Side-chain changes in a minibinder against a Bacteroidota carboxylesterase

A loop tryptophan, lying beside strands rich in nonpolar side chains, marked the site on the target, a carboxylesterase from Bacteroidota. The site also included a target helix bearing arginine, phenylalanine and leucines.

Target sequence, possibly a single domain of the protein: MLQVKTGNGKTWQVDIQKDTILLNNSPFDWDISPIGPKTFHIIKGARSFTAEVVSADYQQKTFTFKINGATQMVSVKDRFDLLLDQLGMSNANANKVNDVKAPMPGLILDVKVQPGQEVKKGDPIMILEAMKMENILKSPGDGVVKEVKVQVRQNVEKNQVLILFQ

Starting binder, 84 residues with three helices: SAEELAAAIERTMDELRWLRDRGPEVMSPAERQRAMRETIARLARLVDAEDEVLRREAGIPDGPYGGRDFYLLVAYIVLLERLQ

In silico complex, binder last:
């Protein structure tokens, strides 16, 4: 179960099954084709759309698209995020972050920080290749790097610790 | 098993509720913060393990539509519904 929040604040429930996608418990059918690195052609019913990924932050699970020229923003919560919400422990209420973990499996292409380096929230720290795209991983908060646990060309798994903060 | 992982997840959620509600009465702020971080980390690992078991049992492949790419596709689905 995934929860998707759109820019107007409306939430949508998405359930991914082997042969179908349920949107608010109803089957959803579509056709999507890549036409460039960040550009997709989408067919739904008799209508077609061109979508461009303007930004994708897989750490925060926030995405900005341009669809037929209009900018659209969404955020996604997975099961872990929803469990934390039940406890009132969302990012707005979370304790200071002590590490950076991989948001998905992939290959480390670049490490932009070193032990002892001071970083601020949003500073680029690594590049992770996943899904044939380079994903820039950014610092989740202000801090000083204590240790970099991975190296360039290393494969990583989801939630593998990449960086520790002091 | 998936059933054992679901039970472990629920028990870990109860530990987090206890730390939130009763922890300030019996431990220092530093002790509670450390316990919460450790318990949250365990919850994350349990949820990931449960998801992997359920995906494997359902025969859902990893890849562009079964992994992190799917957050992107899910966002597209919602945007399409809004533009209809």

All structures were computed, and every statement about binding came from a prediction for the interface, not a measurement. Each mutant was made from and compared with the reference, the best design up to that point.

Mutant 1 combined p.Ile9Phe, p.Val74Ala and p.Ala75Ile. Binder Ile9 had grazed target Arg79 and Leu83. On binder helix 3, Val74 had rested against target Leu2, Val4 and Val14, and Ala75 against target Phe65 and Val74. The mutant ranked far lower. It could not be placed reliably on the target, so lost packing at 74 and crowding at 75 remained conjectures.

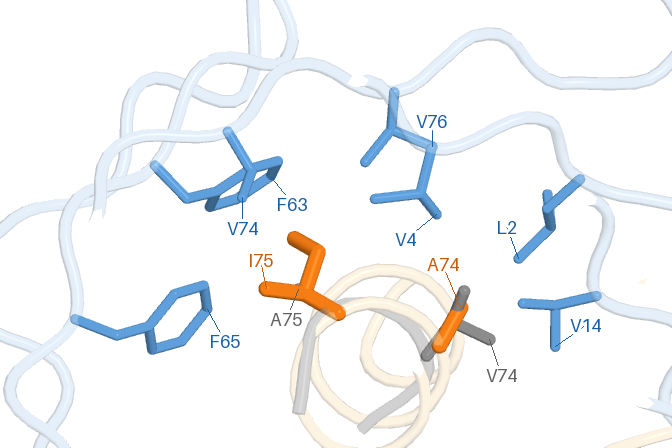
Changes p.Ala75Ile and p.Val74Ala near target Leu2, Val4 and Phe65, with old side chains gray, new ones orange and target residues blue. These views use one predicted model apiece and draw its polar contacts as dashes; the text counts only contacts that most of the models share.

Mutant 2 carried p.Ile60Leu, p.Leu73Phe and p.Leu80Ile. Binder loop residue Ile60 had touched target Gln17; on helix 3, Leu73 had met target Trp30, and Leu80 target Phe28, Trp30, Ile42 and Phe49. Predicted binding was improved, and this became the reference. Leu60 now met target Trp30, Phe73 reached target Ile32 and Phe40 as well as Trp30, and Ile80 traded target Trp30 for Lys44. The larger ring may have covered the nonpolar surface better, although no change was tested alone.

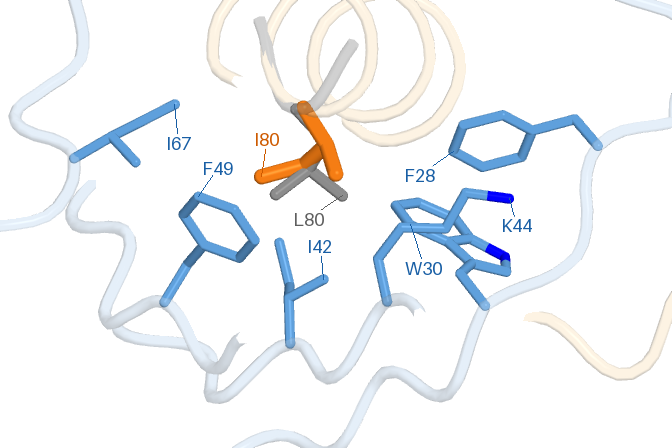
Change p.Leu80Ile among target Phe28, Trp30, Ile42, Lys44 and Phe49.

Mutant 3 introduced p.Leu54Lys, p.Arg68Val and p.Ile77Trp. Binder Leu54 had brushed target Ile16, loop residue Arg68 had lain against target Tyr58 and Met104, and Ile77 on helix 3 against target Ile21, Leu23, Phe28 and Trp30. The set was predicted to destabilize the complex. Trp77 exchanged target Leu23 for Val14, while the other two kept similar packing. Contacts shifted around the binder loop, perhaps to accommodate the bulky indole.

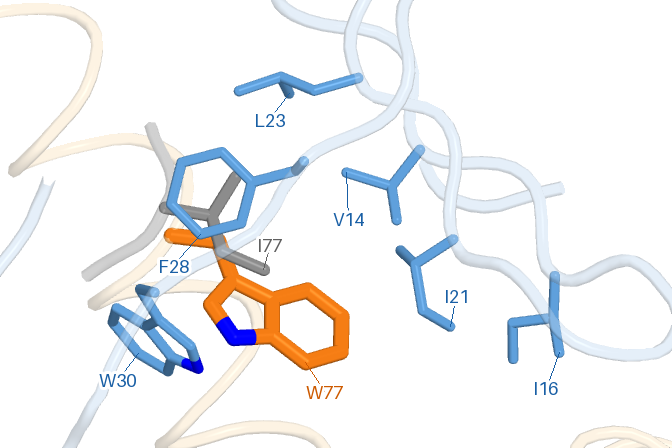
Change p.Ile77Trp with target Val14, Ile21, Leu23, Phe28 and Trp30.

Mutant 4 had only p.Glu81Gln, at a helix 3 position that leaned on target Trp12 and Leu23. It ranked higher and was carried forward. Gln81 kept the same partners, and binder Tyr65 gained a hydrogen bond to target Trp30. A neutral amide probably cost less than a carboxylate to shield from water beside these nonpolar residues.

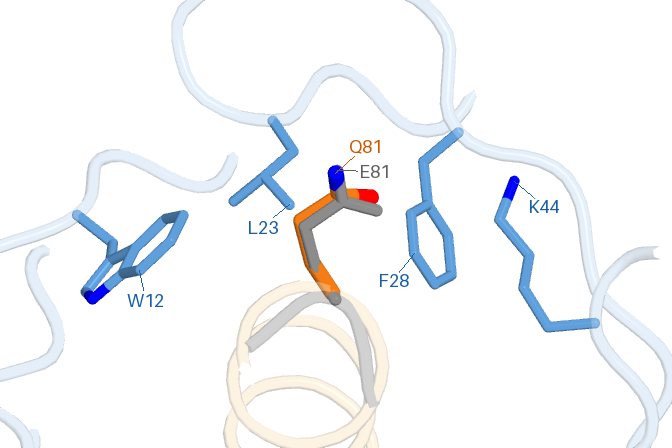
Change p.Glu81Gln beside target Trp12, Leu23 and Phe28.

Mutant 5 comprised p.Arg32Ala, p.Phe73Leu and p.Ala75Val. Binder Arg32 had lacked a lasting partner, Phe73 had covered target Trp30, Ile32 and Phe40, and Ala75 had faced target Phe65. Predicted binding was sharply reduced. Leu73 touched target Ile16 and Trp30 but lost Ile32 and Phe40, while Val75 added target Phe63 and Val74. Loss of the ring, crowding by the branched valine, or both may have been responsible.

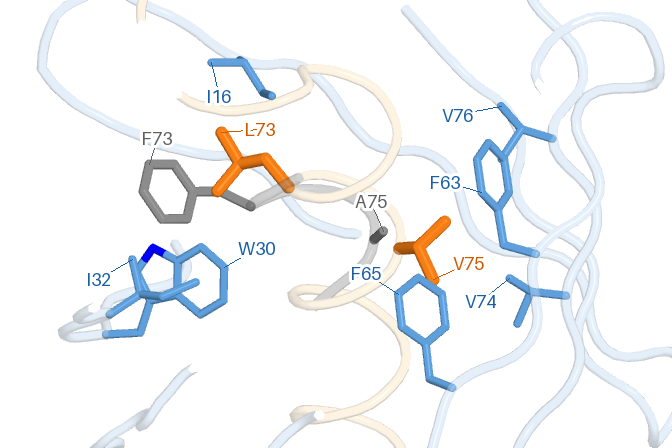
Changes p.Phe73Leu and p.Ala75Val with target Trp30, Ile32, Phe63 and Phe65.

Mutant 6 joined p.Arg17Glu, p.Ile40Val and p.Leu83Gly, one in each helix. Binder Arg17 had contacted target Leu87, Ile40 target Phe80, and Leu83 target Ile67. It was predicted to bind much worse. Glu17 only skimmed target Leu87, Val40 retained target Phe80, and Gly83 lost target Ile67 while keeping a backbone hydrogen bond to target Arg47. Thinner packing and glycine's low helix propensity were plausible causes.

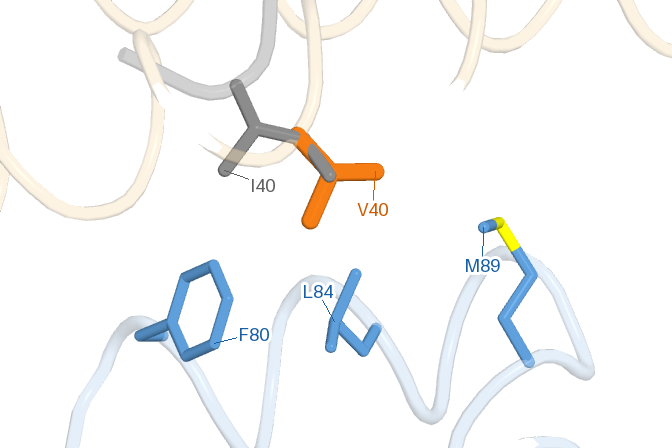
Change p.Ile40Val near target Phe80, Leu84 and Met89.

Mutant 7 contained p.Pro29Ala, p.Leu43Tyr and p.Tyr71Asp. On binder helix 2, Pro29 had made no regular contact and Leu43 had met target Phe80 and Leu83. Tyr71 on helix 3 had nestled among target Leu2, Tyr58, Lys61, Phe63 and Val76, hydrogen bonding to Asp78. The combination was predicted to destabilize the complex greatly. The binder shifted, though Tyr43 kept the same neighbors. Asp71 formed a salt bridge with target Lys61 but gave up the ring's packing and put negative charge near target Asp78, probably a poor exchange.

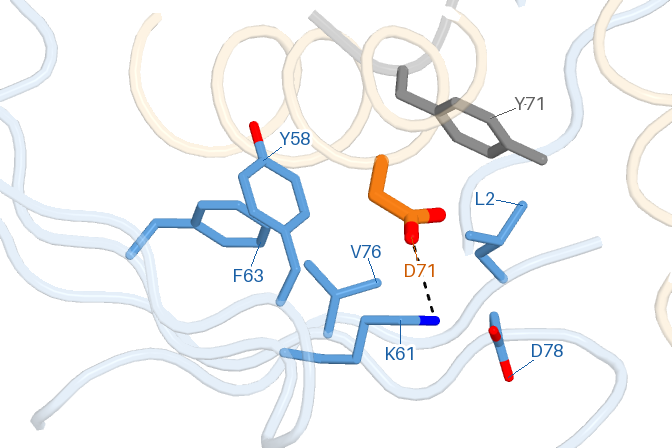
Change p.Tyr71Asp among target Tyr58, Lys61, Phe63 and Asp78.

Mutant 8 brought together p.Ala44Ser, p.Val74Trp and p.Tyr76Lys. Binder Ala44 had touched target Phe80, Val74 target Leu2 and Val14, and Tyr76 target Trp30, Ile32, Phe40, Ile42, Ala51 and Phe65. It ranked far below the reference. In a displaced binder, Ser44 still met target Phe80, but Trp74 retained only target Leu2, and Lys76 only target Trp30 and Ile32. Excess bulk at 74 and a charge on the nonpolar patch at 76 could each have unseated helix 3.

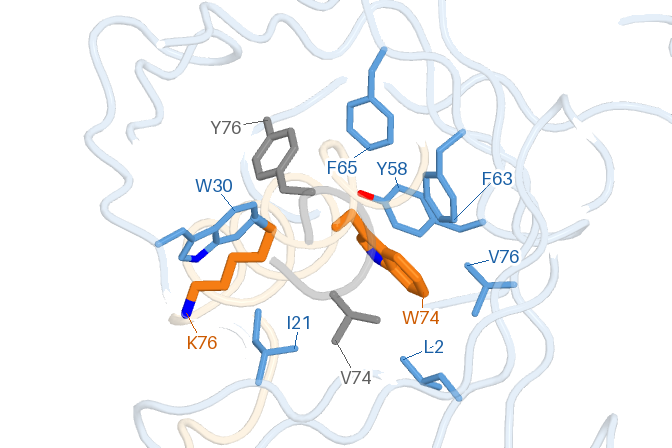
Changes p.Tyr76Lys and p.Val74Trp with target Leu2, Trp30 and Phe65.

Mutant 9 carried p.Met13Asp, p.Arg20Met and p.Gln84Tyr. On binder helix 1, Met13 had lain against target Leu83 and Leu87, and Arg20 had hydrogen bonded to the latter's backbone; terminal Gln84 had touched target Lys44. A large reduction in predicted binding followed. Asp13 scarcely reached target Leu83, and Met20 replaced the hydrogen bond with packing. Tyr84 added target Gly45 and Arg47, apparently too little to offset the losses on helix 1.

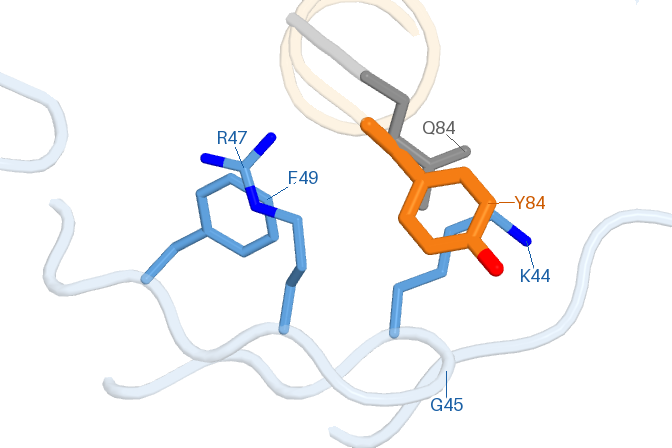
Change p.Gln84Tyr beside target Lys44, Gly45 and Arg47.

Mutant 10 combined p.Leu60Gln, p.Phe70Ala and p.Tyr76Met. Binder Leu60 had by then only grazed target Ile16, Phe70 had met target Leu2 and Ile16, and Tyr76 had occupied the patch around target Trp30, Phe40 and Phe65. These changes were predicted to stabilize the complex and entered the reference. Gln60 contacted target Lys18, Ala70 barely reached target Leu2, and Met76 held target Trp30, Ile32, Phe40 and Phe65 while releasing Ile42 and Ala51. Nearby, binder Leu72, Val74 and Ile80 gained target Met131, Val4 and Ile67, respectively. Slimmer nonpolar side chains may have let helix 3 settle better, but the contributions were not separable.

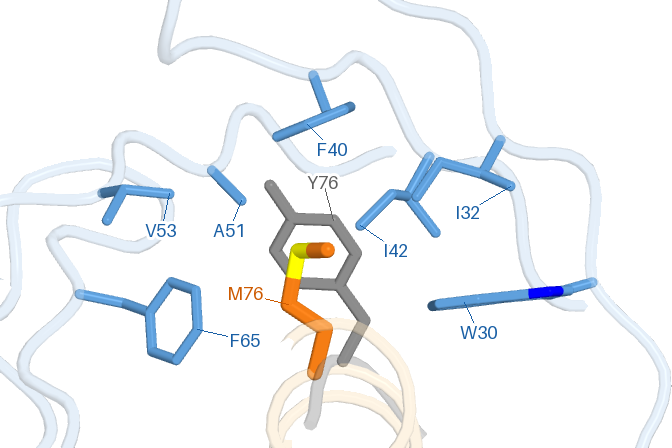
Change p.Tyr76Met among target Trp30, Ile32, Phe40 and Phe65.

Mutant 11 introduced p.Ala41Tyr at a helix 2 position with no persistent target partner. It was predicted to bind worse. Tyr41 found no partner either, and binder Val74 lost target Val4; the contacts offered no clear explanation.

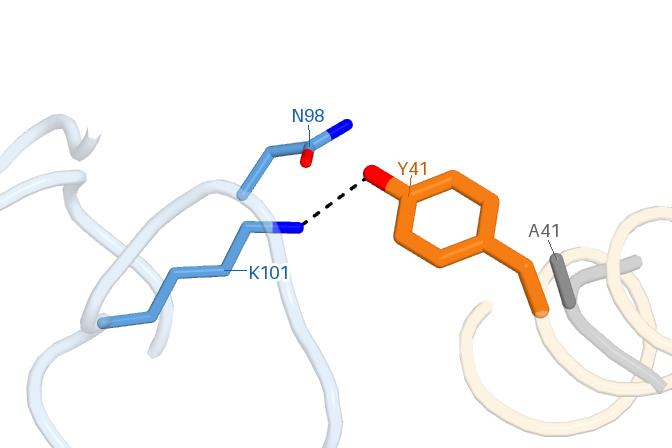
Change p.Ala41Tyr with target Asn98 and Lys101.

Mutant 12, p.Glu50Ser, altered the helix 2 glutamate that formed a salt bridge with target Arg79. Predicted binding was greatly reduced. Ser50 made no lasting contact, and binder Met13 lost target Leu87, Leu43 lost target Leu83, and Arg20 lost its hydrogen bond. The charge pair probably helped align both binder helices on the target helix.

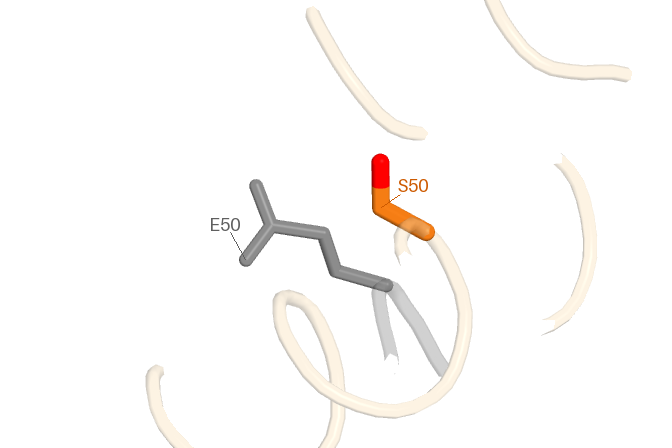
Change p.Glu50Ser, with the old binder overlaid on the new pose and no target residue near enough to draw.

Mutant 13, p.Leu43Phe, changed the helix 2 leucine resting on target Phe80 and Leu83. It ranked much lower. Phe43 kept both partners and reached target Leu84, which binder Ile40 lost. The rigid ring may have displaced its neighbor instead of filling empty space.

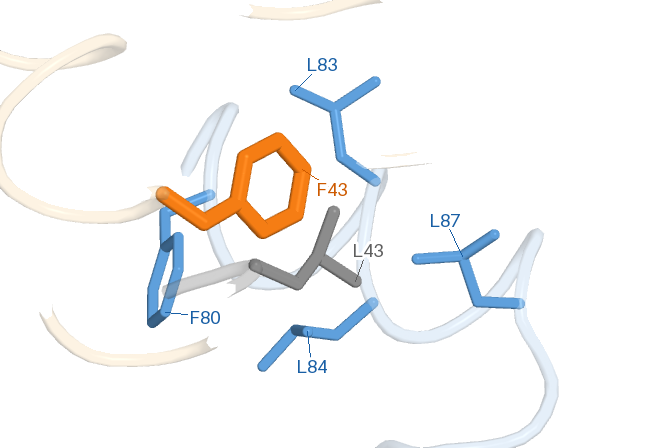
Change p.Leu43Phe against target Phe80, Leu83, Leu84 and Leu87.

Mutant 14 comprised p.Arg17Leu, p.Asp69Arg and p.Ile80Glu. Binder Arg17 had touched target Leu87, loop residue Asp69 had skimmed target Met104, and Ile80 had sat among target Phe28, Trp30, Ile42, Lys44, Phe49 and Ile67. The mutant was predicted to bind far worse, and no dependable arrangement of the complex emerged. Burial of a carboxylate in that largely nonpolar pocket was a plausible but unconfirmed cause.

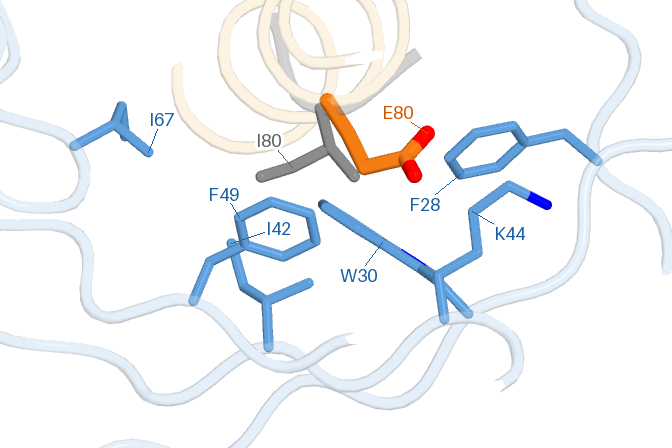
Change p.Ile80Glu with target Phe28, Trp30, Ile42 and Phe49.

Mutant 15 made the single change p.Met13Gln, where helix 1 met target Leu83 and Leu87. Predicted binding was reduced. Gln13 only brushed those leucines and target Gln86, and binder Leu43 lost target Leu83. As with aspartate earlier, a polar group seemed a poor substitute for the thioether against leucines.

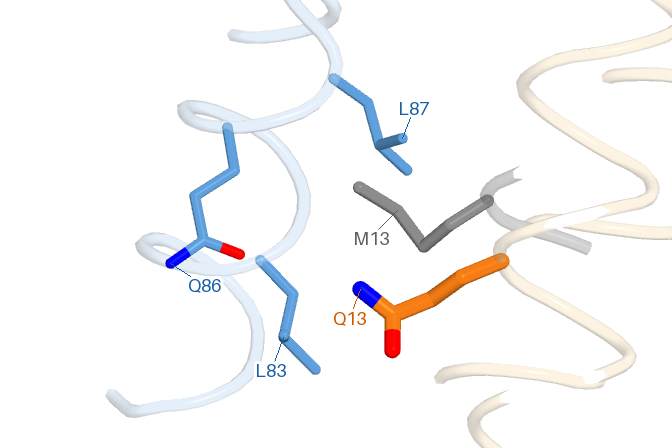
Change p.Met13Gln near target Leu83, Gln86 and Leu87.

Mutant 16 placed p.Ile80Val in the pocket that included target Phe28, Trp30, Ile42 and Ile67. Predicted binding was essentially unchanged, and the reference was retained. Val80 kept target Ile42, Lys44 and Phe49 but lost Phe28, Trp30 and Ile67, while binder Met76 picked up target Ile42. A smaller branched nonpolar residue apparently sufficed.

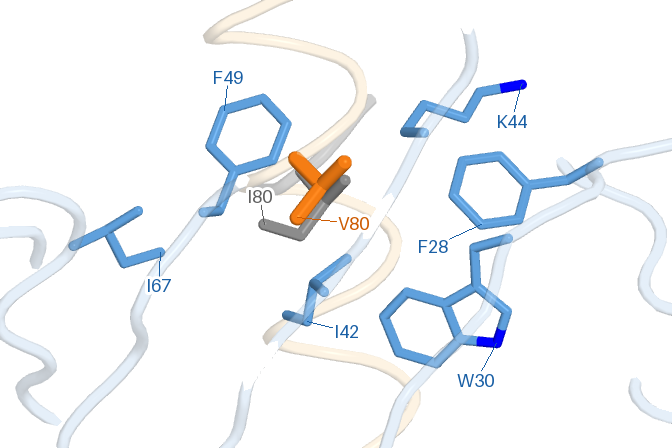
Change p.Ile80Val among target Phe28, Ile42, Lys44 and Phe49.

The best design overall was mutant 10, which ranked far higher than the start and had a confidently predicted interface. Its net changes were p.Ile60Gln, p.Phe70Ala, p.Leu73Phe, p.Tyr76Met, p.Leu80Ile and p.Glu81Gln.

Final sequence: SAEELAAAIERTMDELRWLRDRGPEVMSPAERQRAMRETIARLARLVDAEDEVLRREAGQPDGPYGGRDAYLFVAMIVLIQRLQ

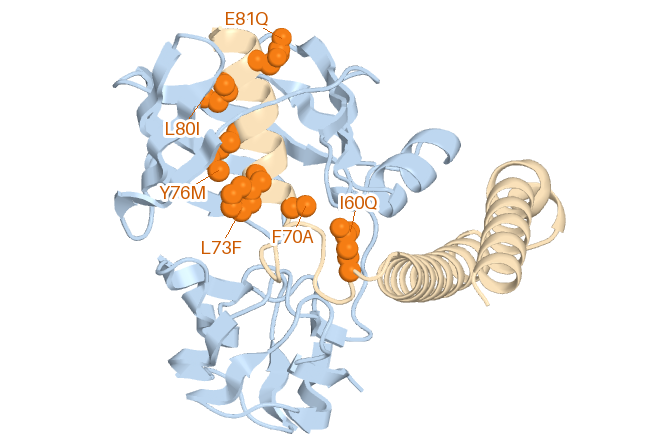
The whole final complex, with the target pale blue, the binder pale orange and side chains that differ from the start as orange spheres.

Against the target's strands and Trp30, the predictions favored a largely nonpolar binder helix 3. This meant a hydrogen-bonding tyrosine at 71, phenylalanine at 73, valine at 74, alanine at 75, methionine at 76, isoleucine at 77 and leucine at 83, all inferred from grouped changes. Single changes supported isoleucine or valine at 80 and glutamine over glutamate at 81. Against the target helix, they supported methionine at binder position 13, leucine at 43 and a glutamate at 50 paired with target Arg79. The predictions disfavored removing that salt bridge, polar residues at 13 and aromatic rings at 41 or 43, and, less certainly, charges at 71, 76 or 80 and added bulk at 74, 75 or 77.